Target: the helicase-associated protein from Micrococcaceae, possibly a single domain of it.

Target sequence: MLDEKKTIESVARFFAEHGRWPSAASSSSYESAAGIWLNLQRVADTAGTIDPFRASFLDQHLPGWRACSEDIWQERARDASDFILAHGRLPAFNAEAKGEQLIAIWLANQRALKQGDQLPFARLTWLDAHCPGWLGELPAKTIRVTRPVFGLKRHPS

Starting minibinder: MEETVREALKLLIRESGENSGEPFDPEVVSSLEDAVDRMPDSNLEIVLVAIAESPGESPLNILLAFLEEARRQ

Predicted starting complex, target first:
Amino acid sequence: MLDEKKTIESVARFFAEHGRWPSAASSSSYESAAGIWLNLQRVADTAGTIDPFRASFLDQHLPGWRACSEDIWQERARDASDFILAHGRLPAFNAEAKGEQLIAIWLANQRALKQGDQLPFARLTWLDAHCPGWLGELPAKTIRVTRPVFGLKRHPS
Amino acid sequence: MEETVREALKLLIRESGENSGEPFDPEVVSSLEDAVDRMPDSNLEIVLVAIAESPGESPLNILLAFLEEARRQ
């Protein structure tokens, strides 16, 4: 019996039971592992390297597994909101828990998009409403809209 | 984490830097590849998942965001 087939069946049961895909950012190690696995399938699909047999099997057993960009964003945004509201703080980049690290990096990406004027208004509005303090404790000027983080002249080590 | 994972990420970075609307300086791309070589395995997994969770965004930009956050430690 292939470990792969067992994983697909497990993810299907998760979706049937919860009405959502497992989250890589979950504090449950079981859910986190399933979410990571699913996201790696999505990367392989996007890159065109996924085994066609596997892609067909996923379509059959996990309808909607190729979640659209908006669905993926909403899942991560909800994870971020849940974390902030439950803990009263932003997730730490250097946290030991992998799920917390993932949320922290995801929020950093949203901040970078906002600084570059690339964050769609609907997403900005949602984060402002549901993720108190998501821009960080630093004011917008400290984060600086002129920041070159995605700048083309820095050589990060 | 396997050496093939590091090589895959380096290929994504190089491809992203060559195909962007504003191609990056080759020295910047090479420096990022060196950083991937030095990166702990746990960080590589995090970066790859972050790429998966940001469809339509450049893998190079996601790596840059990760490295900038690490520098702010």

All structures and binding outcomes here are computed predictions, not measurements.

## Trial 1: Position 57

Q: The template, meaning the best design so far, is initially the starting minibinder. Its loop residue Glu57 only grazes target Leu113. What does p.Glu57Leu do?

A: The variant ranks far worse, and the template stays. No reliable binding pose emerges. So slight a contact does not explain the loss, though the loop may need a polar side chain here.

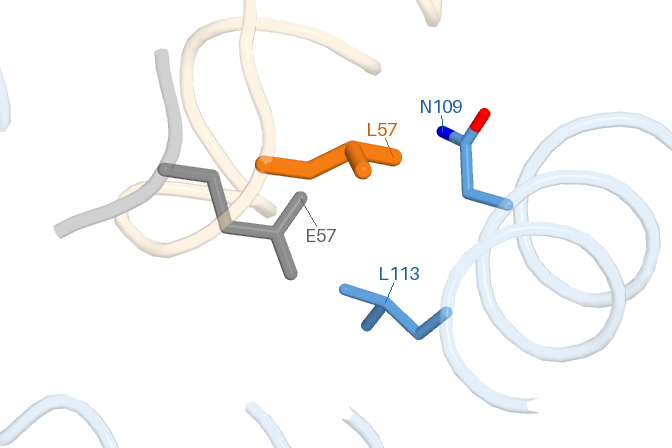
The p.Glu57Leu site near target Asn109 and Leu113, with the old side chain gray, the new one orange and target residues blue. In every panel, a dashed line is a polar contact in that particular model; the text follows the consensus of the predictions, so the two can differ.

## Trial 2: Positions 49 and 52

Q: In binder helix 3, Val49 rests against target Ile36 and Leu102, and Ala52 against target Asn39. How does p.Val49Leu + p.Ala52Gly fare?

A: The pair is predicted to stabilize the complex and becomes the template. The binder shifts: Leu49 adds target Leu40 to its partners, while Gly52 merely brushes target Asn39 and Val43. Binder Ala50 now meets target Ile105, and binder Ile62 and Ala65 meet target Asn109. Longer hydrophobic reach at 49 and less bulk at 52 may allow closer seating, but their contributions cannot be separated.

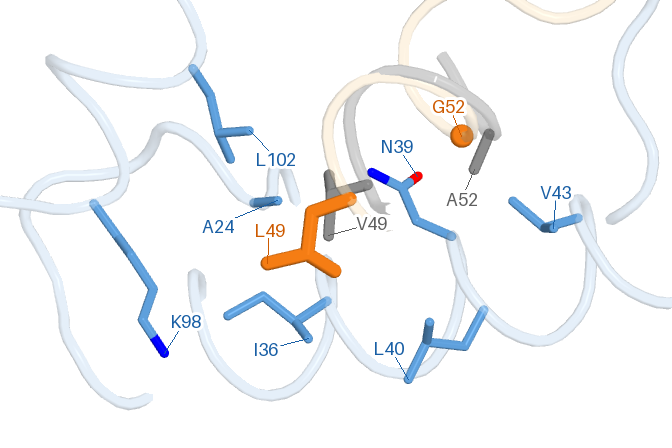
The p.Val49Leu + p.Ala52Gly sites with target Ile36, Asn39, Leu40, Val43 and Leu102.

## Trial 3: Positions 70 and 73

Q: Binder Ala70, in helix 4, and Gln73, at the chain's end, both lean on target Phe93. What follows from p.Ala70Gly + p.Gln73Phe?

A: Predicted affinity falls, so neither mutation is kept. Phe73 still contacts Phe93, but Gly70 hardly does. New contacts elsewhere, including binder Leu48 with target Val43, do not compensate. Glycine may cost both packing and helix stability, although the phenylalanine could share the blame.

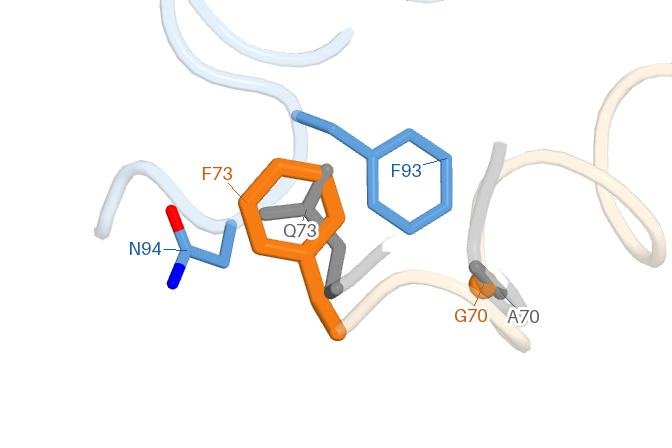
The p.Ala70Gly + p.Gln73Phe sites beside target Phe93 and Asn94.

## Trial 4: Position 49

Q: Binder Leu49 sits against target Ile36, Leu40 and Leu102. What is the effect of p.Leu49Phe?

A: It is far inferior by the score, and Leu49 remains. The binder has no dependable placement. A rigid aromatic ring is probably too bulky for the space between these target side chains.

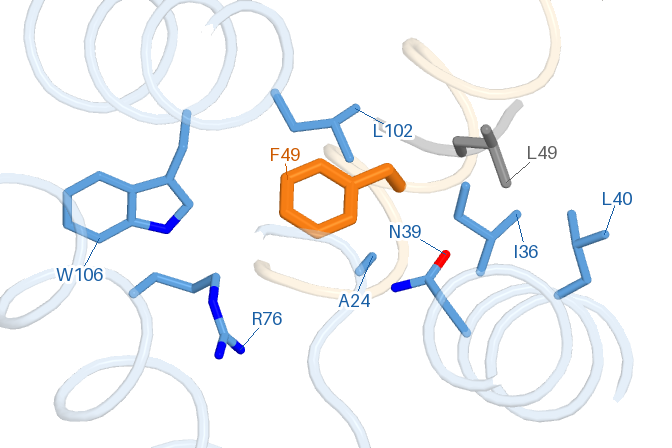
The p.Leu49Phe site among target Ile36, Leu40 and Leu102.

## Trial 5: Position 54

Q: Binder Ser54, in the loop after helix 3, lightly touches target Trp106 and Asn109. How does p.Ser54Asn compare?

A: It ranks about the same, leaving the template unchanged. The pose moves, Asn54 skims the same residues plus target Gln110, and binder Glu57 loses a hydrogen bond to target Asn109. With such faint contacts, either small polar side chain seems acceptable.

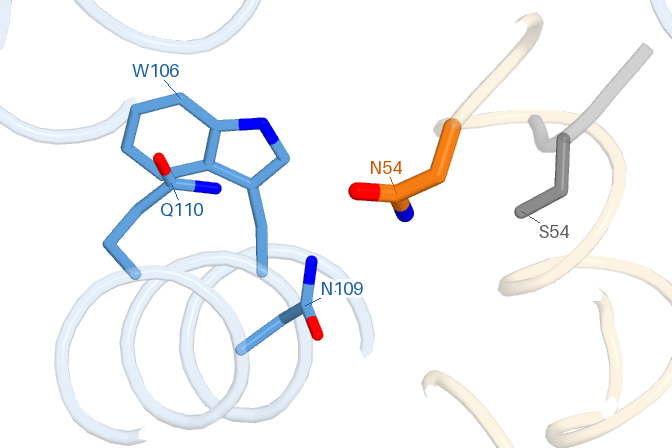
The p.Ser54Asn site near target Trp106, Asn109 and Gln110.

## Trial 6: Positions 50 and 62

Q: Binder Ala50, in helix 3, lies against target Ile105, and binder Ile62, in helix 4, against target Asn109. What does p.Ala50Arg + p.Ile62Val bring?

A: Predicted affinity drops steeply, and the pair is discarded. No convincing pose is found. A long, charged arginine may not fit beside Ile105, and valine may leave a gap at 62. Either could be responsible.

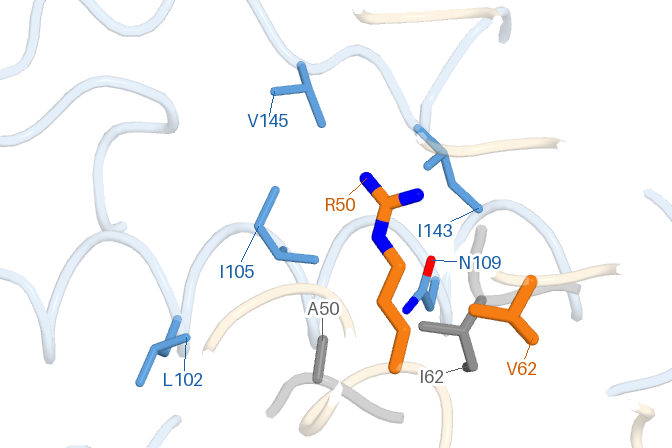
The p.Ala50Arg + p.Ile62Val sites with target Leu102, Ile105 and Asn109.

## Trial 7: Position 45

Q: Glu45, in binder helix 3, forms a salt bridge with target Lys98. What happens with p.Glu45Lys?

A: The mutation is predicted to destabilize the complex, so Glu45 stays. Lys45 finds no lasting partner. Binder Glu57 also loses its hydrogen bond to target Asn109, and binder Glu69 its salt bridge with target Arg111, although binder Leu48 and Leu49 gain packing. The likely cause is that attraction to Lys98 becomes repulsion.

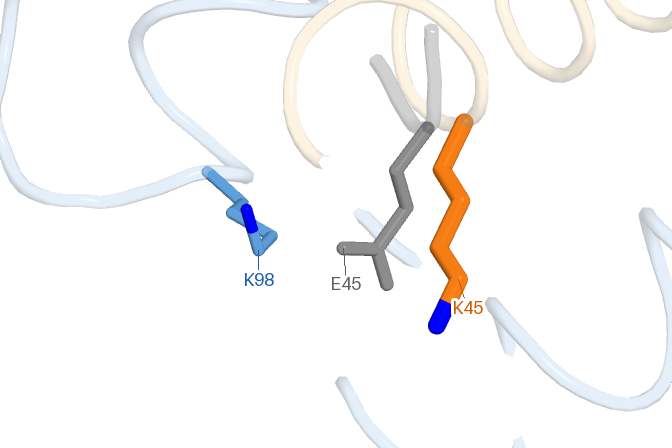
The p.Glu45Lys site and target Lys98.

## Trial 8: Positions 55 and 57

Q: In the binder's loop, Pro55 rests on target Ile72, and Glu57 hydrogen-bonds to target Asn109. How does p.Pro55Glu + p.Glu57Asp perform?

A: It ranks far worse and is dropped. The model cannot place the binder with confidence. Losing proline may loosen the loop, while aspartate keeps the charge at 57 but may lack the reach. The trial does not distinguish these explanations.

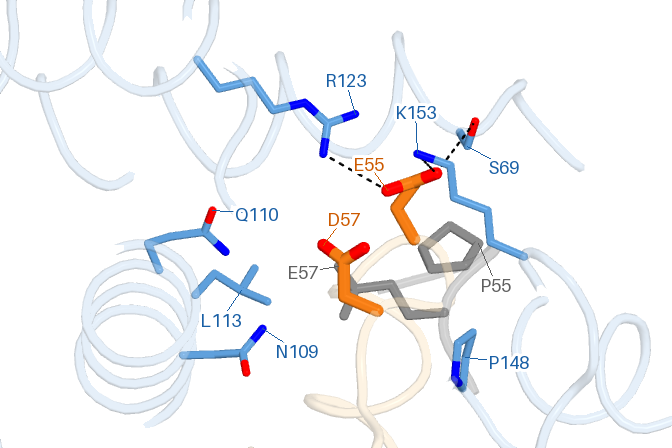
The p.Pro55Glu + p.Glu57Asp sites with target Ser69, Asn109, Gln110 and Arg123.

## Trial 9: Positions 57 and 61

Q: Binder Glu57 hydrogen-bonds to target Asn109, which Asn61 in binder helix 4 only brushes. What comes of p.Glu57Val + p.Asn61Tyr?

A: The pair is predicted to destabilize the complex severely, and the template stands. The pose is unresolved. Valine cannot make glutamate's side-chain hydrogen bond, and the result echoes leucine at 57, but the bulky Tyr61 may also interfere.

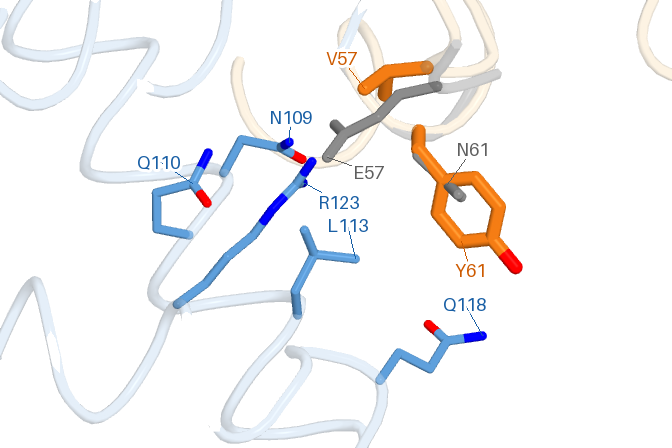
The p.Glu57Val + p.Asn61Tyr variant overlaid on the template's pose, near target Asn109, Leu113 and Arg123.

## Trial 10: Positions 46 and 49

Q: In binder helix 3, Ile46 contacts target Lys98, Gln101 and Leu102, while Leu49 contacts target Ile36, Leu40 and Leu102. What does p.Ile46Ala + p.Leu49Asn do?

A: It is inferior by the score and is not adopted. In a shifted pose, Ala46 retains only Gln101, and Asn49 makes glancing contact with target Ala24, Ile36, Asn39 and Leu102. Both positions probably give up hydrophobic packing without gaining a strong polar interaction in return.

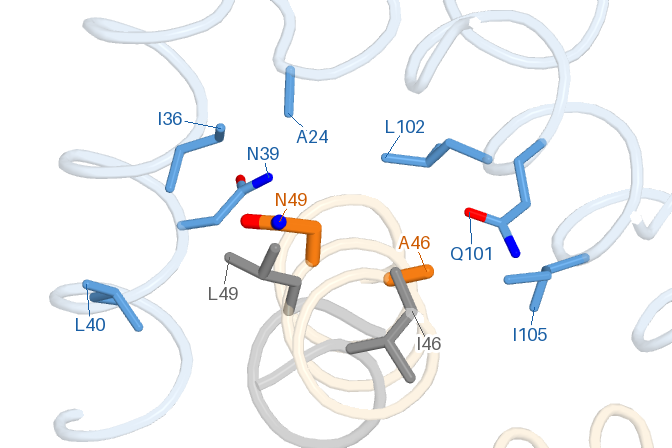
The p.Ile46Ala + p.Leu49Asn sites with target Ile36, Leu40, Gln101 and Leu102.

## Trial 11: Positions 46 and 57

Q: Binder Ile46 lies against target Lys98, Gln101 and Leu102, and binder Glu57 hydrogen-bonds to target Asn109. Where does p.Ile46Glu + p.Glu57Asp rank?

A: It ranks far below the template, which is retained. No trustworthy pose results. A charge beside Leu102 may be costly to bury, even with Lys98 nearby. However, Asp57 also appears in the poorly ranked variant of trial 8, so Glu46 cannot be singled out.

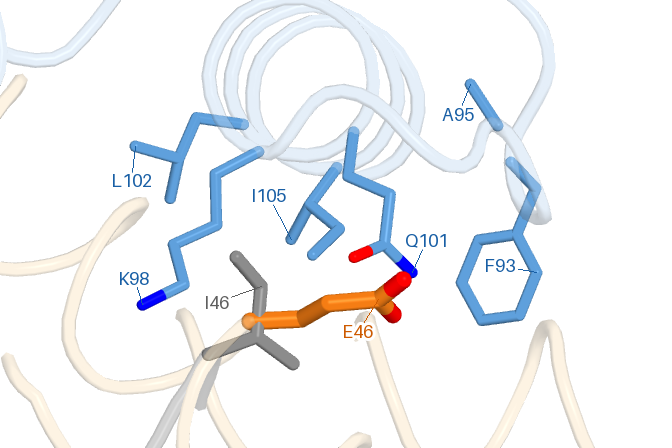
The p.Ile46Glu site overlaid on the template's pose, beside target Lys98, Gln101 and Leu102.

## Trial 12: Positions 49 and 54

Q: Binder Leu49 nestles against target Ile36, Leu40 and Leu102, while binder Ser54 grazes target Trp106 and Asn109. What is the result of p.Leu49Asp + p.Ser54Asn?

A: Predicted affinity rises, and this variant becomes the template. The binder repositions, with Asp49 forming a salt bridge to Lys98 while still touching Leu102. Asn54 only skims target Asn39, Arg76 and Trp106.

Binder Ile51 gains packing on target Ala24 and a backbone hydrogen bond to Asn39. Binder Glu53 trades its Asn39 hydrogen bond and Arg76 packing for a backbone hydrogen bond to Arg76, and binder Ala50 leaves target Ile105. Since Asn54 alone makes little difference in trial 5, the new charge pair is the likelier cause, though the mutations may cooperate.

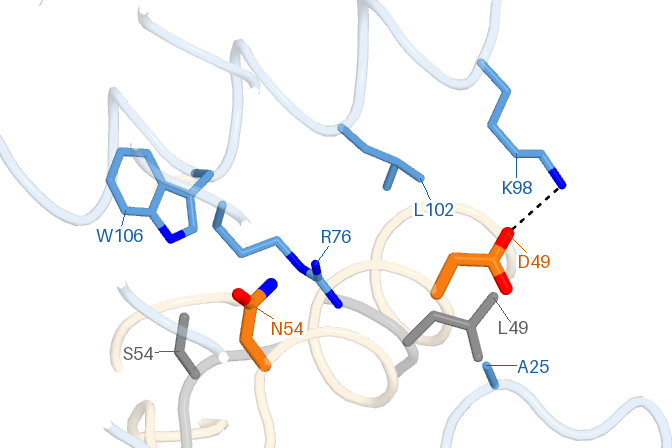
The p.Leu49Asp + p.Ser54Asn sites, with the old binder overlaid on the new pose, near target Arg76, Lys98, Leu102 and Trp106.

## Trial 13: Positions 12 and 52

Q: Leu12, in binder helix 1, contacts target Ile36, while binder Gly52 lies lightly against target Ser23, Ala24 and Ala25. How does p.Leu12Tyr + p.Gly52Leu fare?

A: By the score it is far inferior, and both mutations are rejected. Tyr12 holds no stable contact, and Leu52 meets target Leu40 in an altered pose. Binder Ala50 and Glu53 recover their earlier contacts, but binder Asp49 leaves target Leu102, and binder Ile51 loses target Ala24 and Asn39. Added bulk at either position may push the binder out of the template's arrangement.

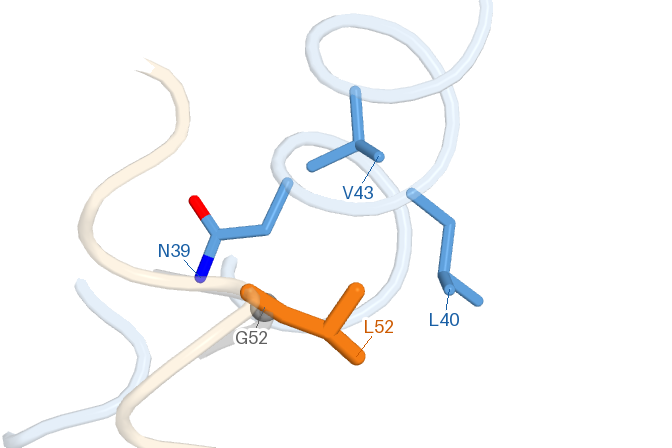
The p.Gly52Leu site, with the old binder overlaid on the new pose, near target Asn39, Leu40 and Val43.

## Trial 14: Position 8

Q: Ala8, in binder helix 1, touches target Ala33. What does p.Ala8Leu change?

A: The variant ranks better and takes over as the template. Leu8 keeps Ala33 and also reaches target Met1 and Ile36. Covering more of this hydrophobic patch apparently outweighs two losses: binder Glu45's salt bridge with target Lys98, and binder Glu57's hydrogen bond to target Gln110.

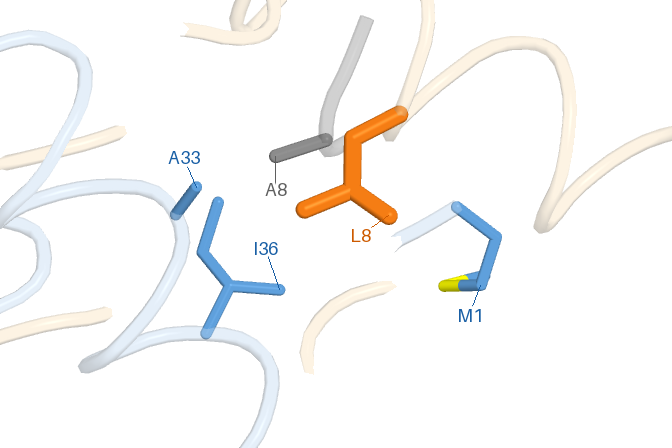
The p.Ala8Leu site with target Met1, Ala33 and Ile36.

## Trial 15: Position 46

Q: Binder Ile46 now rests against target Lys98 and Gln101. What effect does p.Ile46Leu have?

A: Predicted affinity is essentially unchanged, so Ile46 stays. Leu46 keeps both partners and adds target Leu102 and Ile105. The two similarly sized hydrophobic residues seem to serve equally well, and extra contacts need not improve a design.

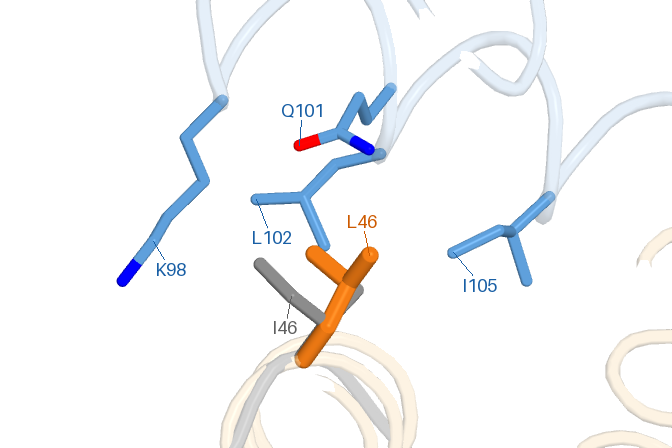
The p.Ile46Leu site with target Lys98, Gln101, Leu102 and Ile105.

## Trial 16: Positions 48 and 55

Q: Leu48, in binder helix 3, brushes target Ala24, Ala25, Ser32 and Ile36, while binder Pro55 sits on target Arg42 and Ile72. What follows from p.Leu48Glu + p.Pro55Glu?

A: The pair is predicted to destabilize the complex greatly and is not kept. The binder moves, leaving Glu48 just touching target Leu40 and Glu55 on Ile72 alone. Binder Ala50, Glu53 and Asn54 gain packing, but binder Leu8 loses target Ala33 and Ile36, and binder Leu12 loses Leu40. A charge near this hydrophobic patch, a looser loop, or both may dislodge helix 1.

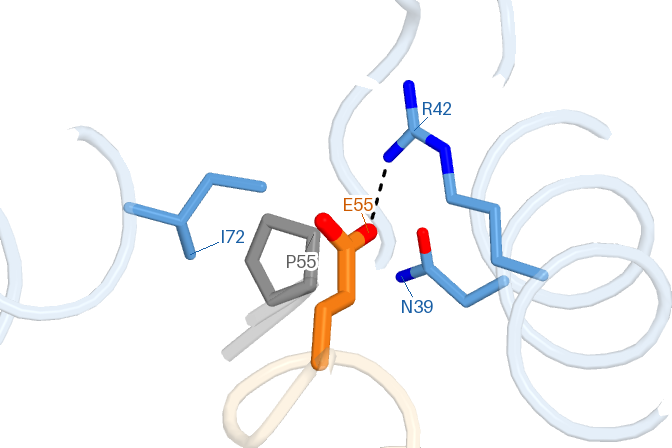
The p.Pro55Glu site, with the old binder overlaid on the new pose, near target Asn39, Arg42 and Ile72.

## The resulting design

The best design is the template from trial 14, carrying p.Ala8Leu + p.Val49Asp + p.Ala52Gly + p.Ser54Asn relative to the start. It ranks far better than the starting minibinder, and its interface is predicted with confidence.

Final sequence: MEETVRELLKLLIRESGENSGEPFDPEVVSSLEDAVDRMPDSNLEIVLDAIGENPGESPLNILLAFLEEARRQ

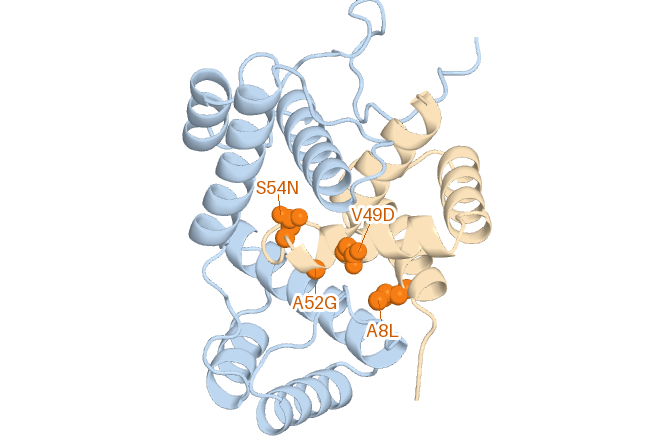
The whole final complex, with the target pale blue, the binder pale orange and side chains that differ from the start as orange spheres.

## What this target wants

The predictions favor hydrophobic cover for target Ala33, Ile36 and Leu40, supplied by binder Leu8, Leu12 and Pro59. At target Phe93, Ile105 and Ala108, the binder contributes Ala65, Phe66, Glu69, Ala70 and Gln73.

Near target Lys98, the predictions favor negative charge from binder Asp49, together with isoleucine or leucine at binder position 46. Binder Glu57 offers a long acidic side chain to target Asn109 and Arg123, and every variant replacing it ranks far worse. Binder Glu69 pairs with target Arg111. The favored designs also keep binder positions 50 and 52 small and retain Pro55 against target Arg42 and Ile72, while position 54 accepts serine or asparagine.

In the binder, the predictions argue against lysine at 45, phenylalanine at 49 and leucine at 57. Tested only in pairs, and so less certainly unfavorable, are added bulk at 12, 50, 52, 61 or 73, glutamate at 46, 48 or 55, asparagine at 49, and smaller side chains at 46, 57, 62 or 70.